# Antibody substitutions against a winged helix-turn-helix protein

The target was a winged helix-turn-helix domain-containing protein from Marinilabiliales.

Target sequence: MMEKITQSEQIKKHLESGGTITALSALQIFGCMRLAARISELRKKDHLPIASRTVTNGDKRFSEYYLQHNLKTV

Starting antibody Fv, numbered sequentially along each chain: VH: EVQLQQSGAELVKPGASVKLSCTASGFSITSYTIHWVKQRPEKGLEWIGRIDPKNGNTKYDPKFQDKATITADTSSNTAYLQLSSLTSEDTAVYYCAGAKYNIFVYWGQGTTLTVSS VL: DIQMTQSPASLSASVGETVTITCRASGNINSRLAWYQQKQGKSPQLLVYNANFLEDGVPSRFSGSGSGTQYSLKINSLQPEDFGSYYCQHTLNEPLTFGGGTKLEIK

Structure prediction before any mutation:
């Protein structure tokens, strides 16, 4: 049987590739209904430096999560 | 049990070289970056550099660029710190650490290096 | 390169007191900050990462806070096992740097 990748690992890979995620896109892309729980797991289990910002669409406000990529000394 | 086990204390003469080891058990070093940190007897932690064991890539603090060489052997699950042209300024405790996103999650027990004539 | 300035360098306190240790970064580190505890004769141990997340097994009397360039570690109701040295470290980019440390001694 092939190993299955958990929702948290799928979301982790998405964030590491530079992607962002909201509750809606987590459901649509990964079938994840509890994004905040997955984010909490990633922050605690993997020490992932996930930041969030509030985004709006009309009257609705929701969180968008992203991996904090900071200025690099190149 | 997850741990980083470091090699034992060293007493060496000025001008010599030394190679310290750091062996992981309970996890693969390829799951972390391996960092080396210097602590002089009274004060302070100084980052020396790190290796990514998956690809062998290294990065050093400029102060250690000509002093330190970091290597890893994934088959033995061990990272190494080589220090060259030793002086009394190299007398310190040296730690290895396993990191995720530059956060030092696991620390070895430290290796005391004494450089004395 | 980012420099970390930690204060105080030493601190005396009694069991049961609350203490605060601070770190300032020379540039914005976006909460990419860790705190370590080092008991005498031992290696450092991770306490706090990403400014305010406690590592598993760390007592809840420890808390981290701050943003931007200013960060704090607070220890409520000091216990005998809390005495030792504390270091902050930024995790933003290489080279990594540590604060100068704070030696917390029993009064």
């Amino acid at each position: 049987m092939m190993e299955k990748i958990t929702q948290s690992e799928q979301i982790k890979k998405h964030l590491e590739s530079g992607g962002t995620i909201t509750a809606l896109s987590a459901l649509q892309i990964f079938g994840c209904m509890r994004l905040a729980a997955r984010i909490s797991e990633l922050r605690k289990k993997d020490h992932l430096p996930i930041a969030s910002r509030t985004v709006t669409n009309g009257d609705k406000r929701f969180s968008e999560y992203y991996l904090q990529h900071n200025l690099k000394t190149v | 049990e997850v741990q980083l086990q470091q090699s034992g204390a060293e007493l060496v003469k000025p001008g010599a070289s030394v190679k310290l080891s750091c062996t992981a058990s309970g996890f693969s070093i390829t799951s972390y970056t391996i960092h080396w940190v210097k602590q002089r007897p009274e004060k302070g932690l100084e980052w020396i550099g790190r290796i990514d064991p998956k690809n062998g890539n290294t990065k050093y603090d400029p102060k250690f660029q000509d002093k330190a060489t970091i290597t890893a052997d994934t088959s033995s699950n061990t990272a190494y710190l080589q220090l060259s042209s030793l002086t009394s300024e190299d007398t310190a405790v040296y730690y290895c650490a396993g990191a995720k996103y530059n956060i030092f999650v696991y620390w070895g027990q430290g290796t005391t290096l004494t450089v004395s004539s | 390169d980012i420099q970390m300035t930690q204060s105080p360098a030493s601190l005396s306190a009694s069991v049961g007191e609350t203490v605060t240790i601070t770190c300032r970064a020379s540039g914005n580190i976006n909460s990419r900050l860790a705190w370590y505890q080092q008991k005498q004769g031992k290696s450092p141990q991770l306490l706090v990462y990403n400014a305010n997340f406690l590592e598993d097994g760390v007592p809840s009397r420890f808390s981290g806070s701050g943003s931007g360039t200013q960060y704090s570690l607070k220890i409520n109701s000091l216990q005998p096992e809390d005495f030792g040295s504390y270091y902050c470290q930024h995790t933003l980019n290489e080279p990594l740097t540590f604060g100068g440390g704070t030696k917390l001694e029993i009064k």

All structures and binding effects described here are computed predictions and would need to be confirmed by experiment.

## Heavy K100Q and light R32S

Heavy K100Q with light R32S was predicted to bind about as well as the starting design, which remained the reference. In CDR-H3, the lysine had only grazed target K45, D46 and H47, whereas glutamine packed against D46 and hydrogen-bonded to H47. In CDR-L1, the short serine gave up arginine's packing on target P49 and merely brushed Q68. The gain and loss may have cancelled.

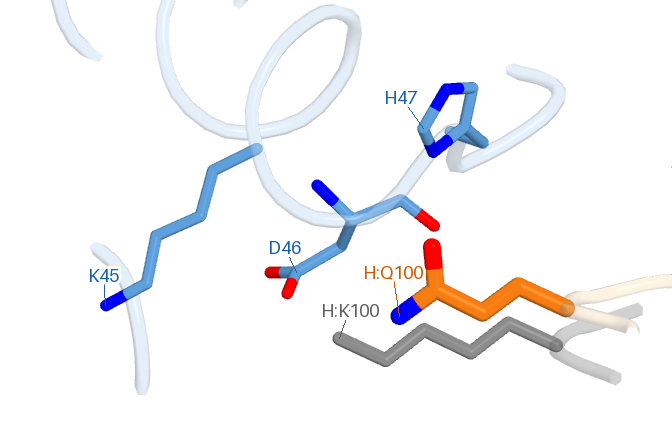
Heavy K100Q near target K45, D46 and H47, with the old side chain gray, the new one orange and target residues blue. Only one of the repeated predictions is pictured each time, with dashes for its possible hydrogen bonds; some don't hold up in repeat predictions, and the text doesn't count them.

## Light N50D

Predicted binding was weaker with light N50D, in CDR-L2. The asparagine had packed on target P49 and hydrogen-bonded to the backbone of H47. Aspartate has a similar shape but lacks the amide donor, a possible cost in this setting, although the variant had no reliable pose to show it.

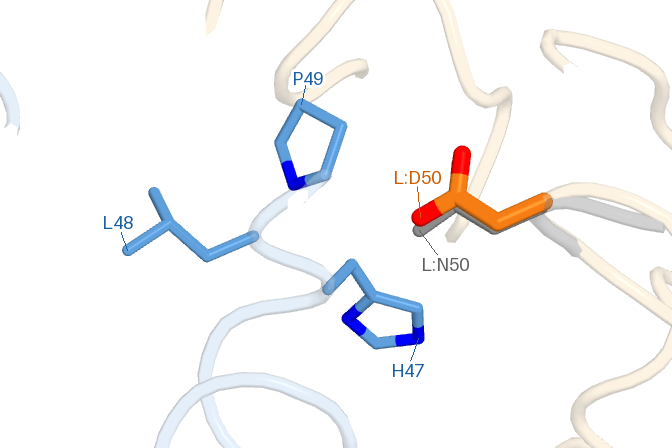
Light N50D, overlaid on the earlier pose, with target H47, L48 and P49.

## Heavy K100R/Y101I and light N30Q/D56Y

Combining heavy K100R/Y101I with light N30Q/D56Y gave weaker predicted binding. Heavy Y101, in CDR-H3, had hydrogen-bonded to target E16 and packed on L48 and P49. Isoleucine offers neither ring nor hydroxyl, making it a plausible cause. However, light N30 had also contacted target Q68, and the placement of the variant was uncertain.

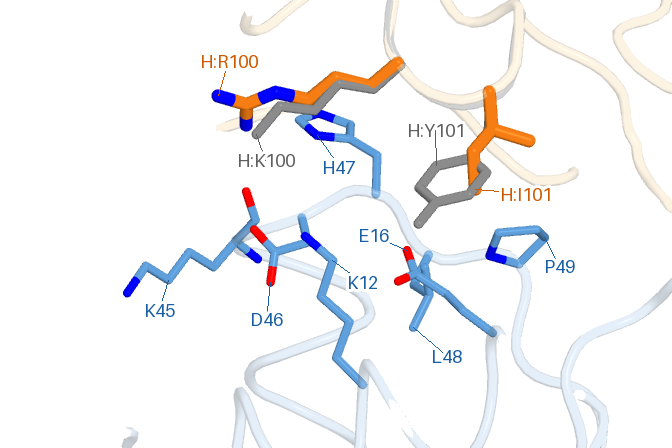
Heavy K100R/Y101I, overlaid on the earlier pose, with target K12, E16, H47, L48 and P49.

## Heavy V105L

The heavy V105L variant was predicted to bind far better and became the reference. Both valine and leucine packed against target H47 from CDR-H3, but leucine reaches farther and may have fitted the histidine ring more snugly. Contacts also shifted elsewhere. Heavy Y101 gained packing on target H69, and light R32 formed hydrogen bonds to H69 and the Q68 backbone, while light N30 lost its bond to Q68.

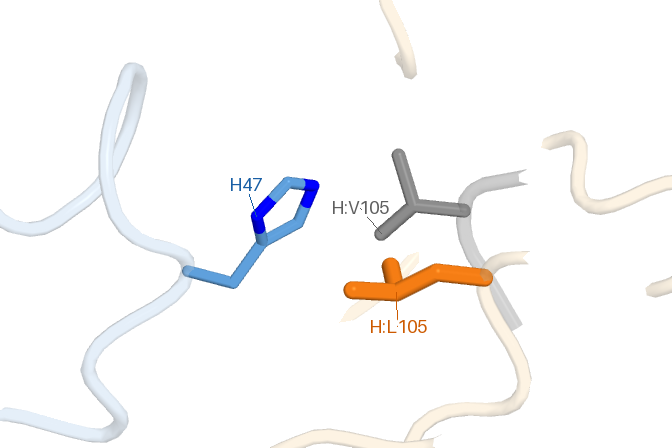
Heavy V105L beside target H47.

## Heavy R50Y

Heavy R50Y, in CDR-H2, left predicted binding essentially unchanged. Arginine had scarcely reached target T73. Tyrosine packed on target K72, which also formed a salt bridge with light E94. These added contacts brought no clear benefit, and the reference stayed.

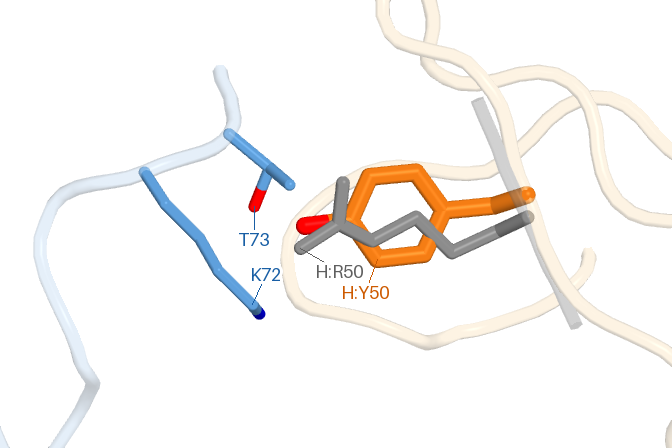
Heavy R50Y with target K72 and T73.

## Heavy R50T and light R32N

With heavy R50T and light R32N, the antibody was predicted to bind worse. Threonine lost only a marginal contact with target T73. The larger change was at light 32, where arginine's packing and hydrogen bonds around target P49, Q68 and H69 dwindled to faint contacts. Asparagine was probably too short to maintain them, although light N30 recovered its bond to Q68.

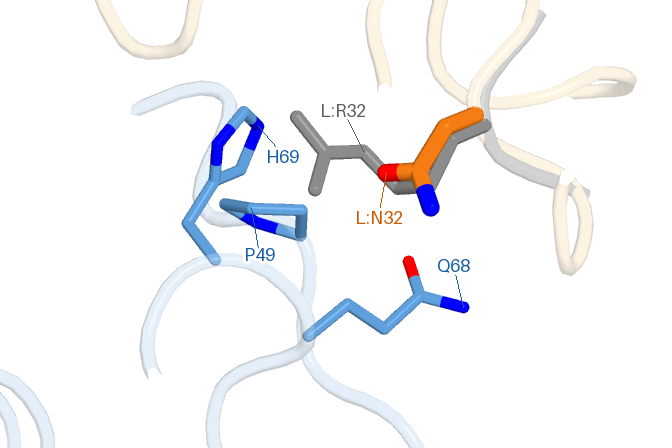
Light R32N with target P49, Q68 and H69.

## Heavy N57D and light T91Y

Predicted binding became much weaker after heavy N57D and light T91Y. The original residues, in CDR-H2 and CDR-L3, had only skimmed target T73 and H69, respectively. The new charge or the bulky ring may have been hard to accommodate, but no dependable pose emerged and the old contacts do not explain so large a loss.

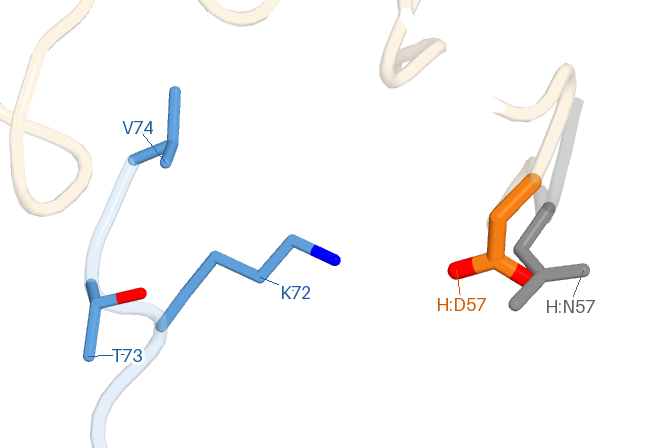
Heavy N57D with target K72, T73 and V74.

## Heavy Y101F/L105M and light Y49E/E55Q

The variant carrying heavy Y101F/L105M and light Y49E/E55Q was predicted to bind far worse. All the replaced residues had touched target H47. In addition, heavy Y101 had hydrogen-bonded to target E16, and light Y49, a framework residue, to the backbone of R43 and K44.

The antibody adopted a different pose, with heavy F101 against target T22, L24, V55, N57 and F62 and the other new side chains making no lasting contact. Disturbing so much of the H47 site at once probably undid the original arrangement.

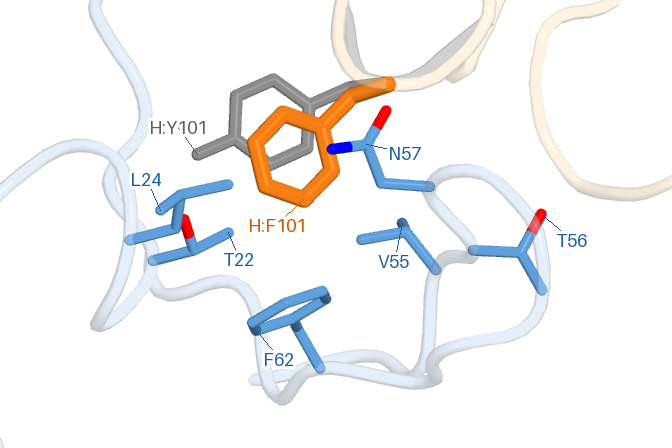
Heavy Y101F, with the old binder overlaid on the new pose, near target T22, L24, V55, N57 and F62.

## Heavy T33S/R50Y and light N30L/N50D

Heavy T33S/R50Y together with light N30L/N50D produced stronger predicted binding, and this variant became the reference. Heavy S33, in CDR-H1, came just within reach of target V74, heavy Y50 packed on T73, and heavy Y101 gained a backbone-to-backbone hydrogen bond with V74. A firmer hold on the target's C-terminal tail may have helped.

Light L30 preserved the packing on target Q68. Light D50 still packed on target P49 but lost the bond to H47, and light R32 lost its bond to H69. No single substitution can be credited. Notably, light N50D had been unfavorable alone, so its cost was either outweighed or dependent on context.

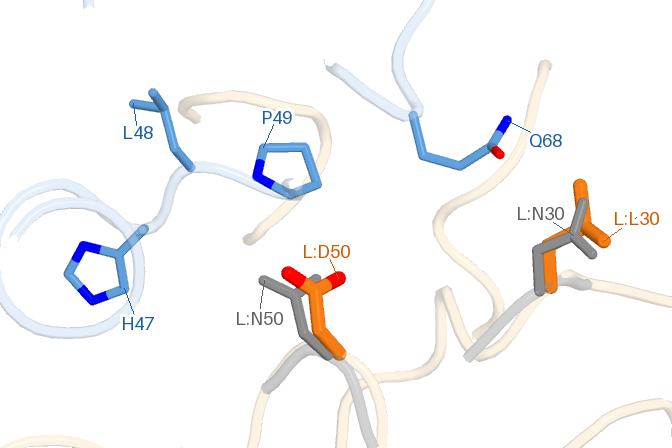
Light N30L/N50D with target H47, L48, P49 and Q68.

## Heavy K100R/I103L

Heavy K100R/I103L, both in CDR-H3, made no appreciable difference to predicted binding and was not kept. Leucine packed on target H47, which isoleucine had only brushed. Arginine retained lysine's packing on target V74 but lay near the positive K12, so repulsion may have offset the closer packing.

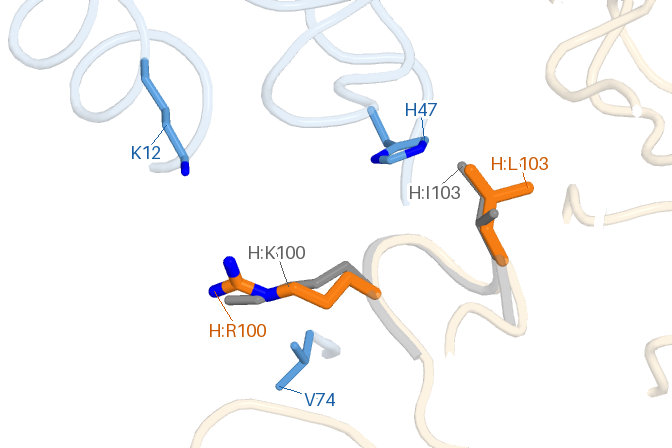
Heavy K100R/I103L with target K12, H47 and V74.

## Heavy Y101P/N102D and light Y49R/E55D

Much weaker binding was predicted for heavy Y101P/N102D with light Y49R/E55D, and its pose was unresolved. Proline removed the tyrosine that had bridged target E16, the H47–P49 loop and H69, and it also lacks a backbone NH for hydrogen bonding. Light R49 put a positive charge where a ring had met target R43 and K44, while light D55 shortened a hydrogen-bond partner of H47. Any of these could have contributed.

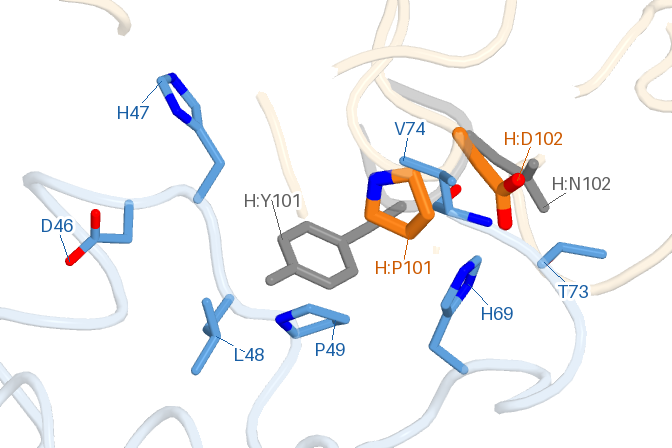
Heavy Y101P/N102D, overlaid on the earlier pose, with target H47, L48, P49, H69 and V74.

## Heavy L105F and light R32Y/Y49F/F53Y

Introducing heavy L105F and light R32Y/Y49F/F53Y made predicted binding far weaker. Light F49 lacked the hydroxyl that had bonded to the backbone of target R43 and K44. Rigid rings also replaced the leucine on target H47 and the arginine on P49 and Q68. Lost hydrogen bonds and crowding were both plausible, but there was no trustworthy pose to distinguish them.

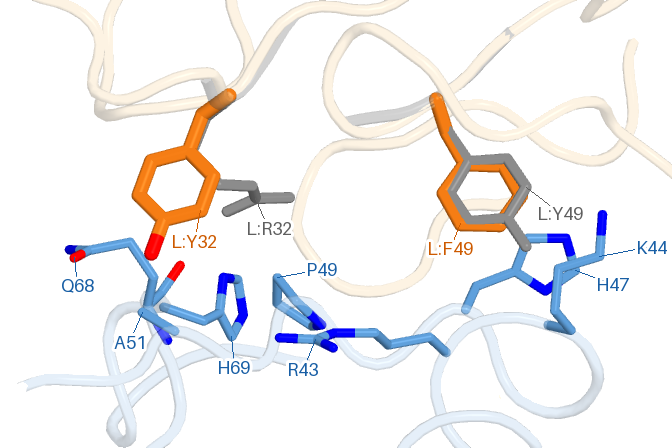
Light R32Y/Y49F, overlaid on the earlier pose, with target R43, K44, H47, P49 and Q68.

## Heavy K100R/N102G

The heavy K100R/N102G variant was predicted to bind better and took over as the reference. Arginine again packed on target V74 and sat near K12, but now also formed a salt bridge with E16. Glycine traded asparagine's faint contacts with target H69 and V74 for one with L71. Nearby, heavy S33 hydrogen-bonded to the target V74 backbone and heavy D52 to T73.

Since heavy K100R had brought no gain alongside I103L, the flexible glycine may have let CDR-H3 settle differently. It was never tested alone.

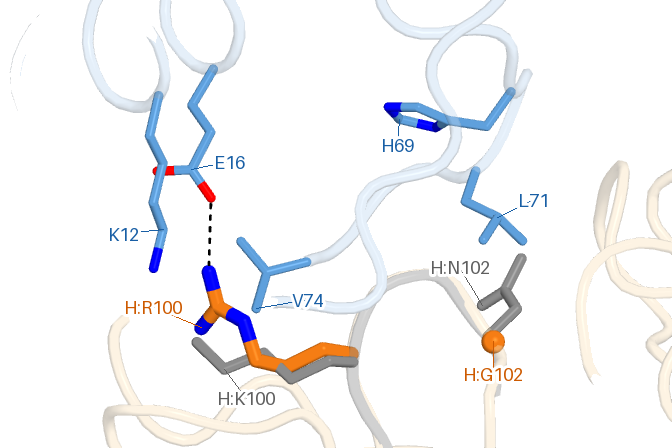
Heavy K100R/N102G with target K12, E16, H69, L71 and V74.

## Heavy Y32F/S33K/Y50R/L105V

For heavy Y32F/S33K/Y50R/L105V, predicted binding fell sharply, with no credible pose. Returning to valine reversed the favorable substitution beside target H47, a likely part of the loss. Heavy S33 and Y50 had both packed on target T73, and their long, positive replacements may have suited a tail bearing K72 poorly.

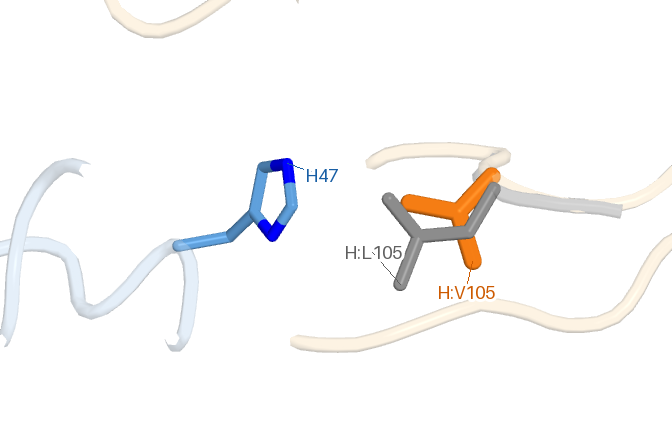
Heavy L105V, overlaid on the earlier pose, beside target H47.

## Light R32L/E94V

Light R32L/E94V was predicted to bind much worse. Leucine packed on target Q68 in place of arginine's contacts with P49 and H69. In CDR-L3, glutamate had packed on target L71 and K72 and hydrogen-bonded to the K72 backbone, whereas valine only grazed V74. Heavy-chain contacts also slipped from target T73 toward V74, suggesting that the long polar side chains had helped position the tail.

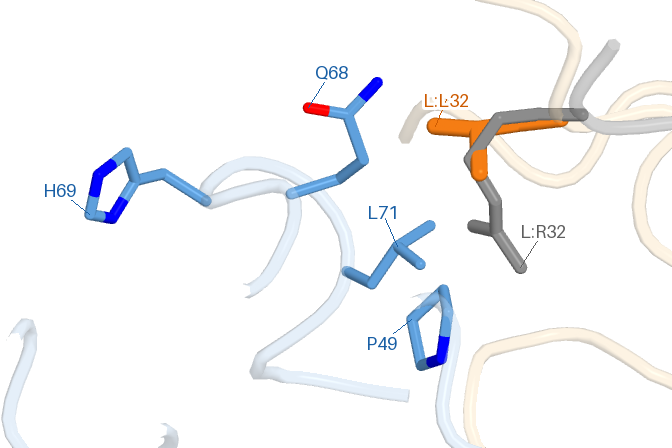
Light R32L with target P49, Q68, H69 and L71.

## Light F53L

With light F53L, in CDR-L2, predicted binding held steady, and so did the reference. Leucine packed on target R43 as phenylalanine had, suggesting that this contact did not require an aromatic ring.

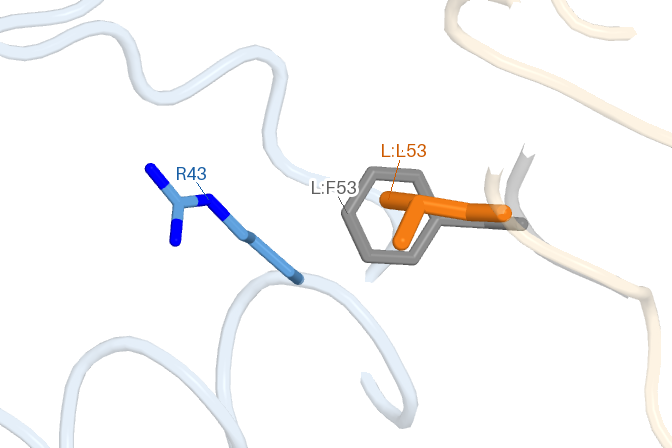
Light F53L beside target R43.

## Heavy I103L and light F53L

Pairing heavy I103L with light F53L gave stronger predicted binding and a new reference. The leucines packed on target H47 and R43, respectively, like their predecessors. Light R32 gained a hydrogen bond to target Q68, and light E94 one to the T73 backbone. Meanwhile, heavy R100 lost its salt bridge and heavy S33 its bond to target V74. Both substitutions had appeared in neutral variants, and these mixed contact changes do not clearly explain the gain.

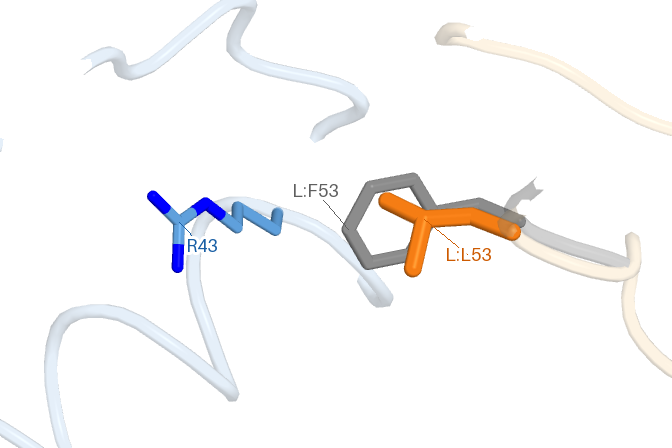
Light F53L with target R43.

## The resulting design

This last reference was the best design overall, with a confidently modelled interface and far stronger predicted binding than the start. It carried heavy T33S/R50Y/K100R/N102G/I103L/V105L and light N30L/N50D/F53L.

Final sequence: VH: EVQLQQSGAELVKPGASVKLSCTASGFSITSYSIHWVKQRPEKGLEWIGYIDPKNGNTKYDPKFQDKATITADTSSNTAYLQLSSLTSEDTAVYYCAGARYGLFLYWGQGTTLTVSS VL: DIQMTQSPASLSASVGETVTITCRASGNILSRLAWYQQKQGKSPQLLVYDANLLEDGVPSRFSGSGSGTQYSLKINSLQPEDFGSYYCQHTLNEPLTFGGGTKLEIK

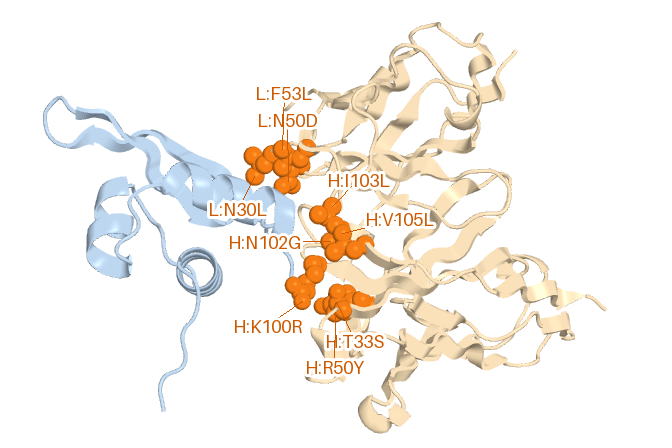
The final complex, with the target pale blue, the binder pale orange and side chains that differ from the start as orange spheres.

## What this target wants from a binder

The predictions favored surrounding target H47 with nonpolar packing and a hydrogen-bond partner: leucines at heavy 103 and 105, tyrosine at light 49 and glutamate at light 55. Leucine at heavy 105 had the clearest support, as the only substitution that improved predicted binding alone. Tyrosine suited heavy 101, where it bonded to target E16 and packed on L48, P49, L67, H69 and V74. Against target R43, either leucine or phenylalanine served at light 53.

The models also favored holding the target's tail, from Q68 to V74. This used long polar side chains at light R32 and E94, packing from light L30, L92 and N93, and heavy S33, Y50 and D52 around target T73. Arginine at heavy 100 was favorable in combination with glycine at 102, despite the nearby target K12.

The predictions argued against replacing heavy Y101, light Y49 or light E55, or making light R32 and E94 hydrophobic. Every such variant was predicted to bind worse, though each contained several substitutions, so the individual costs remain uncertain.